# Designing a nanobody against E. coli YgcP

The target is the uncharacterized protein YgcP from Escherichia coli.

Target sequence: MPLLHLLRQNPVIAAVKDNASLQLAIDSECQFISVLYGNICTISNIVKKIKNAGKYAFIHVDLLEGASNKEVVIQFLKLVTEADGIISTKASMLKAARAEGFFCIHRLFIVDSISFHNIDKQVAQSNPDCIEILPGCMPKVLGWVTEKIRQPLIAGGLVCDEEDARNAINAGVVALSTTNTGVWTLAKKLL

Starting nanobody, numbered sequentially along the chain: QVQLVESGGGVVQPGRSLRLSCAASGFTFSDYEMGWYRQAPGKQRELVASINWDGDRKYYADSVKGRFTISRDNSKNTMYLQMNSLKPEDTAVYYCAKEVREPGKPWGTVWGQGTQVTVSS

Folding the sequences together gives this model.
Amino acid sequence: MPLLHLLRQNPVIAAVKDNASLQLAIDSECQFISVLYGNICTISNIVKKIKNAGKYAFIHVDLLEGASNKEVVIQFLKLVTEADGIISTKASMLKAARAEGFFCIHRLFIVDSISFHNIDKQVAQSNPDCIEILPGCMPKVLGWVTEKIRQPLIAGGLVCDEEDARNAINAGVVALSTTNTGVWTLAKKLL
Amino acid sequence: QVQLVESGGGVVQPGRSLRLSCAASGFTFSDYEMGWYRQAPGKQRELVASINWDGDRKYYADSVKGRFTISRDNSKNTMYLQMNSLKPEDTAVYYCAKEVREPGKPWGTVWGQGTQVTVSS
């Protein structure tokens, strides 16, 4: 994987929820864009726009409208897009994505002690390249997760300012993922 | 204490082969992605190849793809670089590298001391 090394050098992932934010992300200094919207009819053009800008595209497959929760959707995305990676909360989708050669991000919500203690099981099932932990604004939790797993961490959600971003980096994450365009301006300042 | 010790460098003629080894100690080797970097005189250090913790994901720079093979043996705490069809432009110091996260710090890289590879006619 060259993507993990590139991600360390470009630690701000622009997460986009619509066409307007996609254009802002393309015009930003962020080199990685996570697509959190679209449908089976539009996803090819969305990814093509990202790739034509010389950037890296991740698709959050769980949020893709019109896509079933079946693993064949991963084969479809491989055929019709040049996306670099797949984000999912579902281990089965990530196993399929890994089989197709995608970079795999397992998205995990840490909302209580049960979800925290189940991380090992979920990660073992998916064998991802990275784990995205939500919320991303709790450095103590990020630190605890880094001690439980070998995979690099991405801090996701509620990274709202420079302090949140620096706290996550200092807690040991490889990158952060945010919809906040103010944080996107930090893409070259955090290293 | 983390230690990375490269070996297997030398002087060879173009078209020949070398096999580099990196002996690792002071950490749980099987938990970490490892890589080979090289630095020619007056140039920036560049990633040549990398391999993830269980060996099922490998990367190669375009300049070496098809000629070099990275591998690891987690039971021996050792990473390898098989270098075939060597060219004068492969002349460099080759470094073993470990990707690390330290508590309270951004991700970084720990380097070995390097082994010289010289390809000359």

Every structure and binding effect described here is predicted by computation rather than measured.

## 1. Y59W and E102R

In the binder, Tyr59 of CDR2 rests against target Met1 and Pro2, while Glu102 of CDR3 has no stable partner. Once Y59W and E102R are made, the binder is predicted to grip the target far more tightly than the starting nanobody does. This variant becomes the working design.

Trp59 keeps the same partners, and Arg102 grazes target Gly172, although CDR3 loses its backbone hydrogen bonds to target Asn170. The larger ring may cover the target's N-terminus better, but the gain cannot be assigned to either replacement alone.

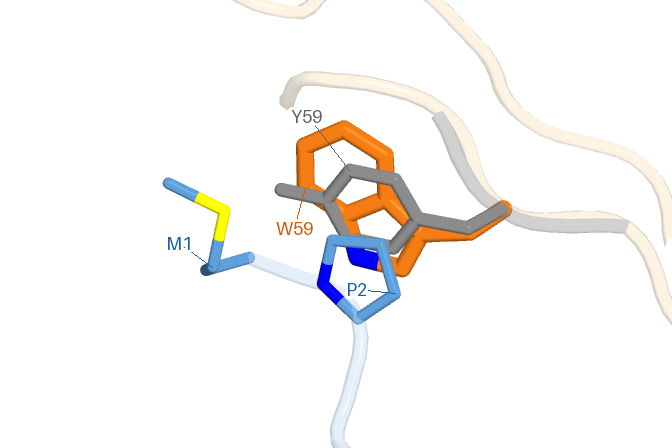
Y59W beside target Met1 and Pro2, with the old side chain gray, the new one orange and target residues blue. Throughout, dashed lines are the polar contacts of just the one model drawn; a bond that most other predictions lack is treated as absent in the text.

## 2. E33L and W53R

Binder Glu33, in CDR1, hydrogen-bonds to target His5 and forms a salt bridge with Arg8. Binder Trp53, in CDR2, lies against target Asp129, Arg150, Gln151 and Pro152. The complex with the E33L/W53R variant is modelled to be about as tight as that with the working design, which is retained.

The binder shifts, placing Leu33 against target Pro2, Leu4 and His5, and Arg53 near the like charge of target Arg98. New contacts around the target's N-terminus may offset those lost around its Arg150.

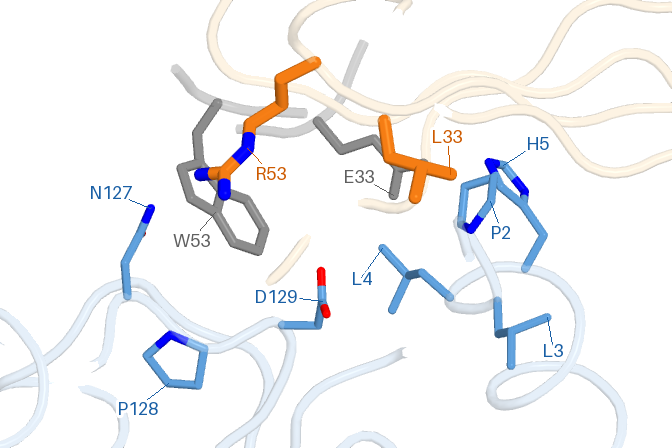
E33L and W53R with target Pro2 to His5 and Asn127 to Asp129.

## 3. R57H and P103L

Binder Arg57, in CDR2, forms a salt bridge with target Asp129, hydrogen-bonds to the backbone of target Phe102 and leans on target Arg98 despite their shared charge. Pro103, in CDR3, brushes target Ile169. The R57H/P103L variant shows greatly reduced predicted binding and is dropped.

No reliable binding geometry emerges. Histidine, shorter and mostly neutral, probably cannot maintain the salt bridge, though removing proline could also loosen CDR3.

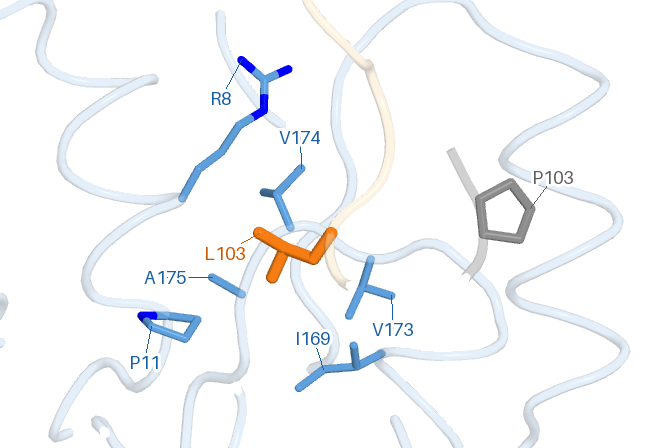
P103L near target Arg8, Pro11, Ile169 and Val174, with the old binder superimposed on the new pose.

## 4. R57T and G104H

R57T replaces the binder arginine that links to target Asp129 and Phe102, and G104H replaces a CDR3 glycine with no lasting contact. Against the working design, this variant loses heavily on predicted affinity and is set aside.

Its placement on the target is uncertain. Two large losses sharing a replacement at 57 suggest that the arginine matters, although neither isolates it.

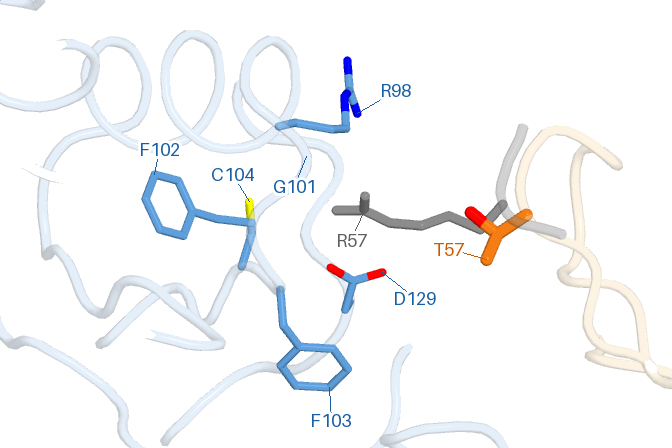
R57T with target Arg98, Phe102 and Asp129.

## 5. R57K and R101H

Binder Arg57 pairs with target Asp129, while Arg101, in CDR3, hydrogen-bonds to the backbone of target Ile149 and Arg150. With R57K and R101H in place, the binder is expected to hold the target more loosely than the working design does, so neither is kept.

Lys57 preserves the salt bridge and the bond to target Phe102, suggesting that a long cation suits this site. His101 touches target Arg150 without the backbone bonds, the binder shifts, and its Glu33 loses the salt bridge to target Arg8. Position 101 may therefore account for much of the cost.

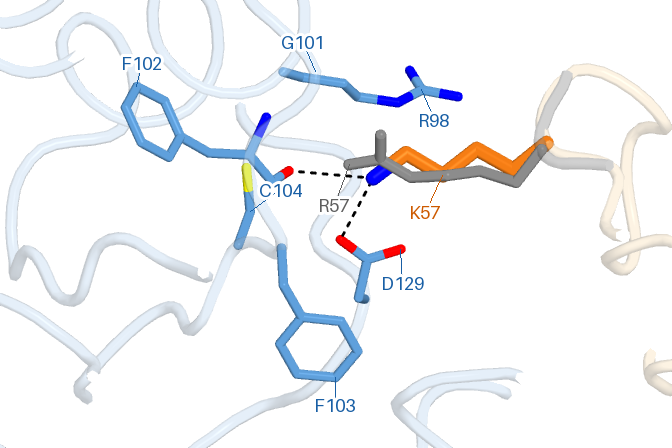
R57K with target Arg98, Phe102 and Asp129.

## 6. S30N, E33N, W59L and W107E

In CDR1, the Ser30 backbone bonds to target Arg150, and Glu33 engages target His5 and Arg8. Binder Trp59 covers target Met1 and Pro2, and Trp107, in CDR3, skims target Leu191. The complex carrying all four replacements is predicted to be far weaker, and the working design stands.

The binder cannot be placed with confidence. Losing a salt-bridging charge and two large rings is a plausible cause, but their effects cannot be separated.

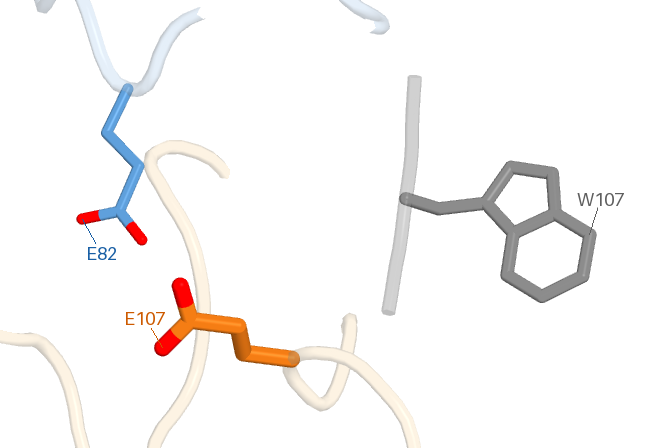
W107E with target Glu82, the old binder overlaid on the new pose.

## 7. D54Y, V100T, K105R and W107Q

Asp54, in CDR2, hydrogen-bonds to target Asn127. In CDR3, Val100 and Trp107 lightly touch target Arg8 and Leu191 respectively, and Lys105 has no regular partner. The variant shows improved computed binding and becomes the working design.

Tyr54 lies against target Asn127 and Arg150, the Thr100 backbone bonds to target Arg8, and binder Asp31 gains a salt bridge to target Arg150. Arg105 only grazes target Leu191, and Gln107 makes no stable contact. The added aromatic packing may help, though it arrives with three other changes.

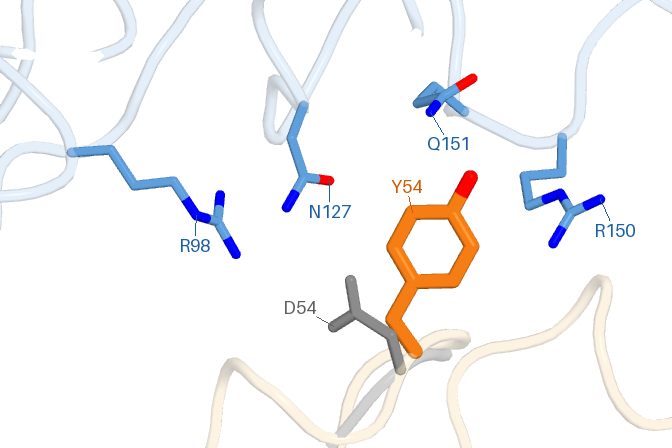
D54Y among target Arg98, Asn127, Arg150 and Gln151.

## 8. E99L and R101N

Both positions belong to CDR3: Glu99 rests on target His5, and Arg101 bonds to the backbone of target Ile149 and Arg150. Against the working design, the E99L/R101N variant loses by a wide margin on modelled affinity and is discarded.

The binder moves, leaving Leu99 without a steady partner and Asn101 against target Leu4. Salt bridges from CDR1 to target Arg8 and Arg150 disappear. Asparagine is probably too short to reach the backbone that arginine holds.

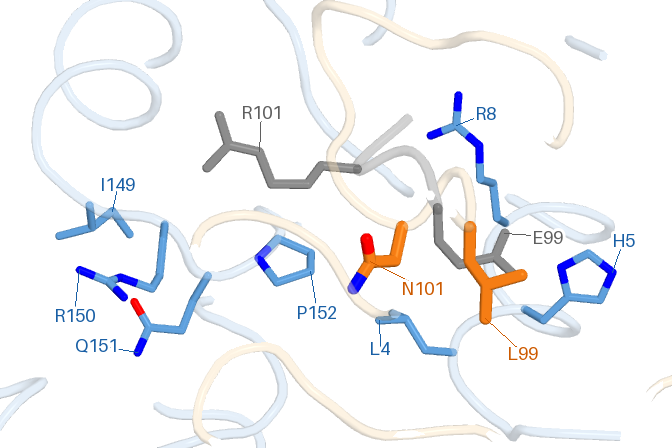
R101N and E99L with target Leu4, His5, Arg8, Ile149 and Arg150.

## 9. D31N and T109Q

Asp31, in CDR1, packs against target Arg150 and pairs with its charge, while Thr109, in CDR3, has no consistent contact. Once D31N and T109Q are made, the binder is predicted to grip slightly more tightly than the working design does, and both are carried forward.

Asn31 keeps the packing without the salt bridge, and Gln109 finds no partner. These contacts do not explain the small gain.

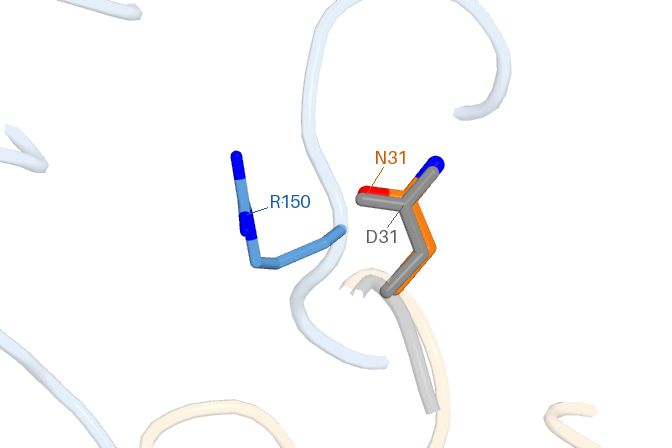
D31N beside target Arg150.

## 10. Y54N and R102T

Binder Tyr54 sits against target Asn127 and Arg150, and binder Arg102 skims target Arg8 and the stretch from Ile169 to Val174. The Y54N/R102T complex is computed to hold together far less tightly, so the working design stays.

Asn54 scarcely reaches target Asn127, Thr102 settles on target Gly172, and binder Ser30 and Asn31 let go of target Arg150. Both smaller side chains cover less of the target, and either could contribute.

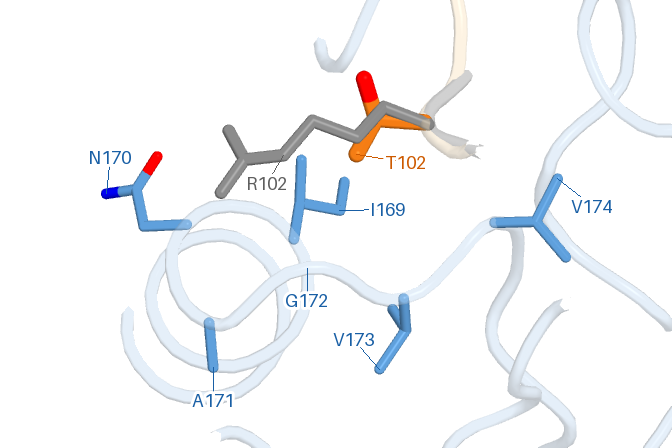
R102T beside target Ile169 to Val174.

## 11. N31S, W59Y, T100V and R101K

Binder Asn31 contacts target Arg150, Trp59 covers the target's N-terminus, and the Thr100 backbone bonds to target Arg8. Binder Arg101 now bonds to the backbone of target Thr146, Ile149 and Arg150. The variant shows reduced predicted binding and is not adopted.

Val100 keeps its backbone bond, Tyr59 adds a bond to the backbone of target Met1, and Ser31 only brushes target Arg150. Lys101 retains just the Arg150 bond, perhaps because its single amino group cannot span the sites that arginine's broad guanidinium reaches.

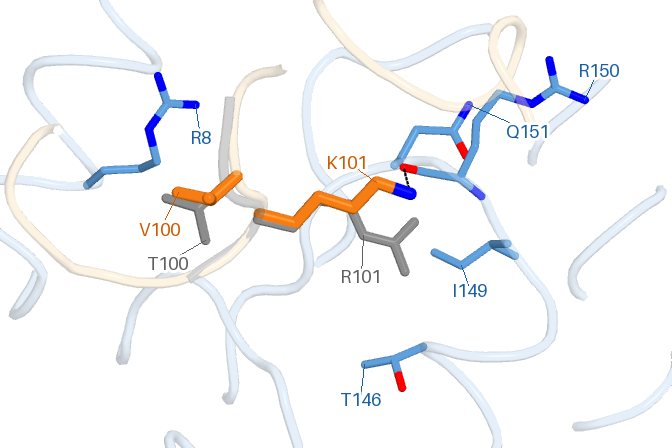
R101K and T100V with target Arg8, Thr146, Ile149 and Arg150.

## 12. W53Y and R102T

Binder Trp53 covers target Asp129 and Arg150 to Pro152, while binder Arg102 lightly contacts target Arg8 and Ile169 to Val174. Compared with the working design, the W53Y/R102T variant falls far behind on expected affinity and is dropped.

Tyr53 hydrogen-bonds to target Asn127, Gln151 and the Pro128 backbone, but neighbouring Tyr54 loses its packing. The new polar bonds may be a poor trade for buried surface. However, Thr102, again on target Gly172, also appears in variant 10 and could underlie both losses.

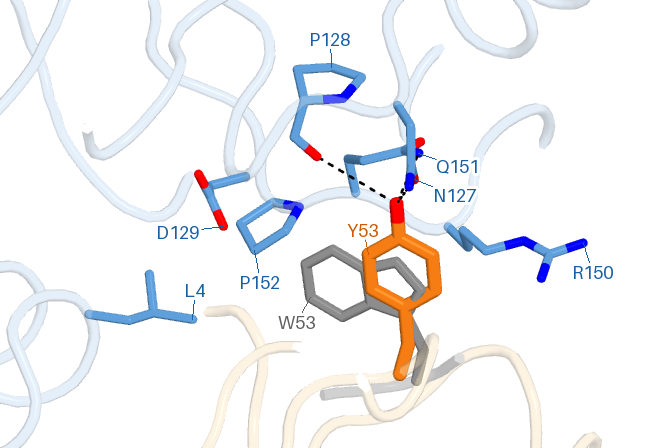
W53Y with target Asn127 to Asp129 and Arg150 to Pro152.

## 13. Y54L and W59F

In CDR2, Tyr54 touches target Asn127 and Arg150, and Trp59 touches target Met1 and Pro2. After Y54L and W59F, the binder is predicted to grip more loosely than the working design, which remains in place.

Leu54 keeps only target Arg150, while Phe59 keeps both partners. Binder Arg101 also loses its bond to target Thr146. The smaller side chains probably bury less surface.

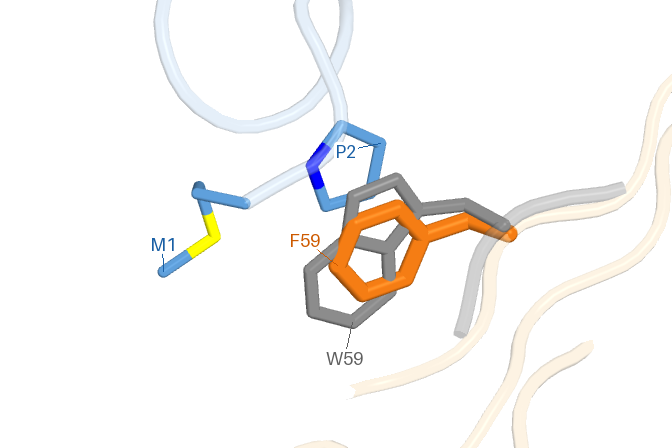
W59F beside target Met1 and Pro2.

## 14. Y54D and W59Y

These replacements restore the starting residues where binder Tyr54 meets target Asn127 and Arg150, and binder Trp59 meets target Met1 and Pro2. The resulting complex is modelled to be slightly less tight than that of the working design, so neither is kept.

Asp54 forms a salt bridge with target Arg150, and Tyr59 keeps its packing and bonds to the backbone of target Met1. These polar contacts may recover part of what the larger side chains provide.

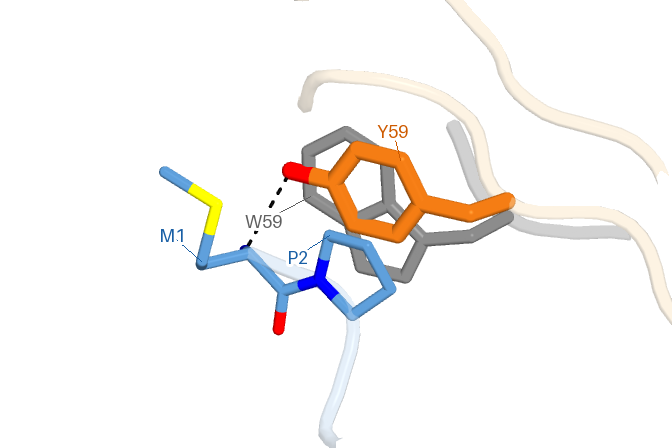
W59Y beside target Met1 and Pro2.

## The final design and what YgcP asks of a binder

The best design overall is variant 9, carrying D31N, D54Y, Y59W, V100T, E102R, K105R, W107Q and T109Q. It is predicted to bind far better than the starting nanobody, with a confidently modelled interface.

Final sequence: QVQLVESGGGVVQPGRSLRLSCAASGFTFSNYEMGWYRQAPGKQRELVASINWYGDRKWYADSVKGRFTISRDNSKNTMYLQMNSLKPEDTAVYYCAKETRRPGRPQGQVWGQGTQVTVSS

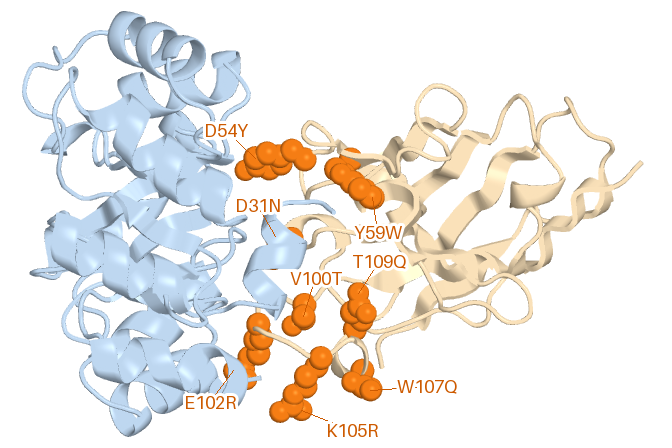
The whole final complex, with the target pale blue, the binder pale orange and side chains that differ from the start as orange spheres.

The predictions favor a binder that surrounds target Arg150, using the backbone at position 30, Asn31, Trp53, Tyr54 and Arg101. They favor large aromatic residues in CDR2, including Trp59 over target Met1 and Pro2, although Asp54 with Tyr59 costs little. Binder Glu33 pairs with target Arg8, but leucine there, together with Arg53, is tolerated in a shifted pose.

They also favor three binder arginines: at 57 to reach target Asp129 and Phe102, at 101 to hold the target backbone at Thr146, Ile149 and Arg150, and at 102 to lie along target Ile169 to Val174. These preferences are inferred from combined replacements, but every variant that removes one of these arginines loses predicted affinity. Above all, the predictions argue against shorter, uncharged side chains at those three positions.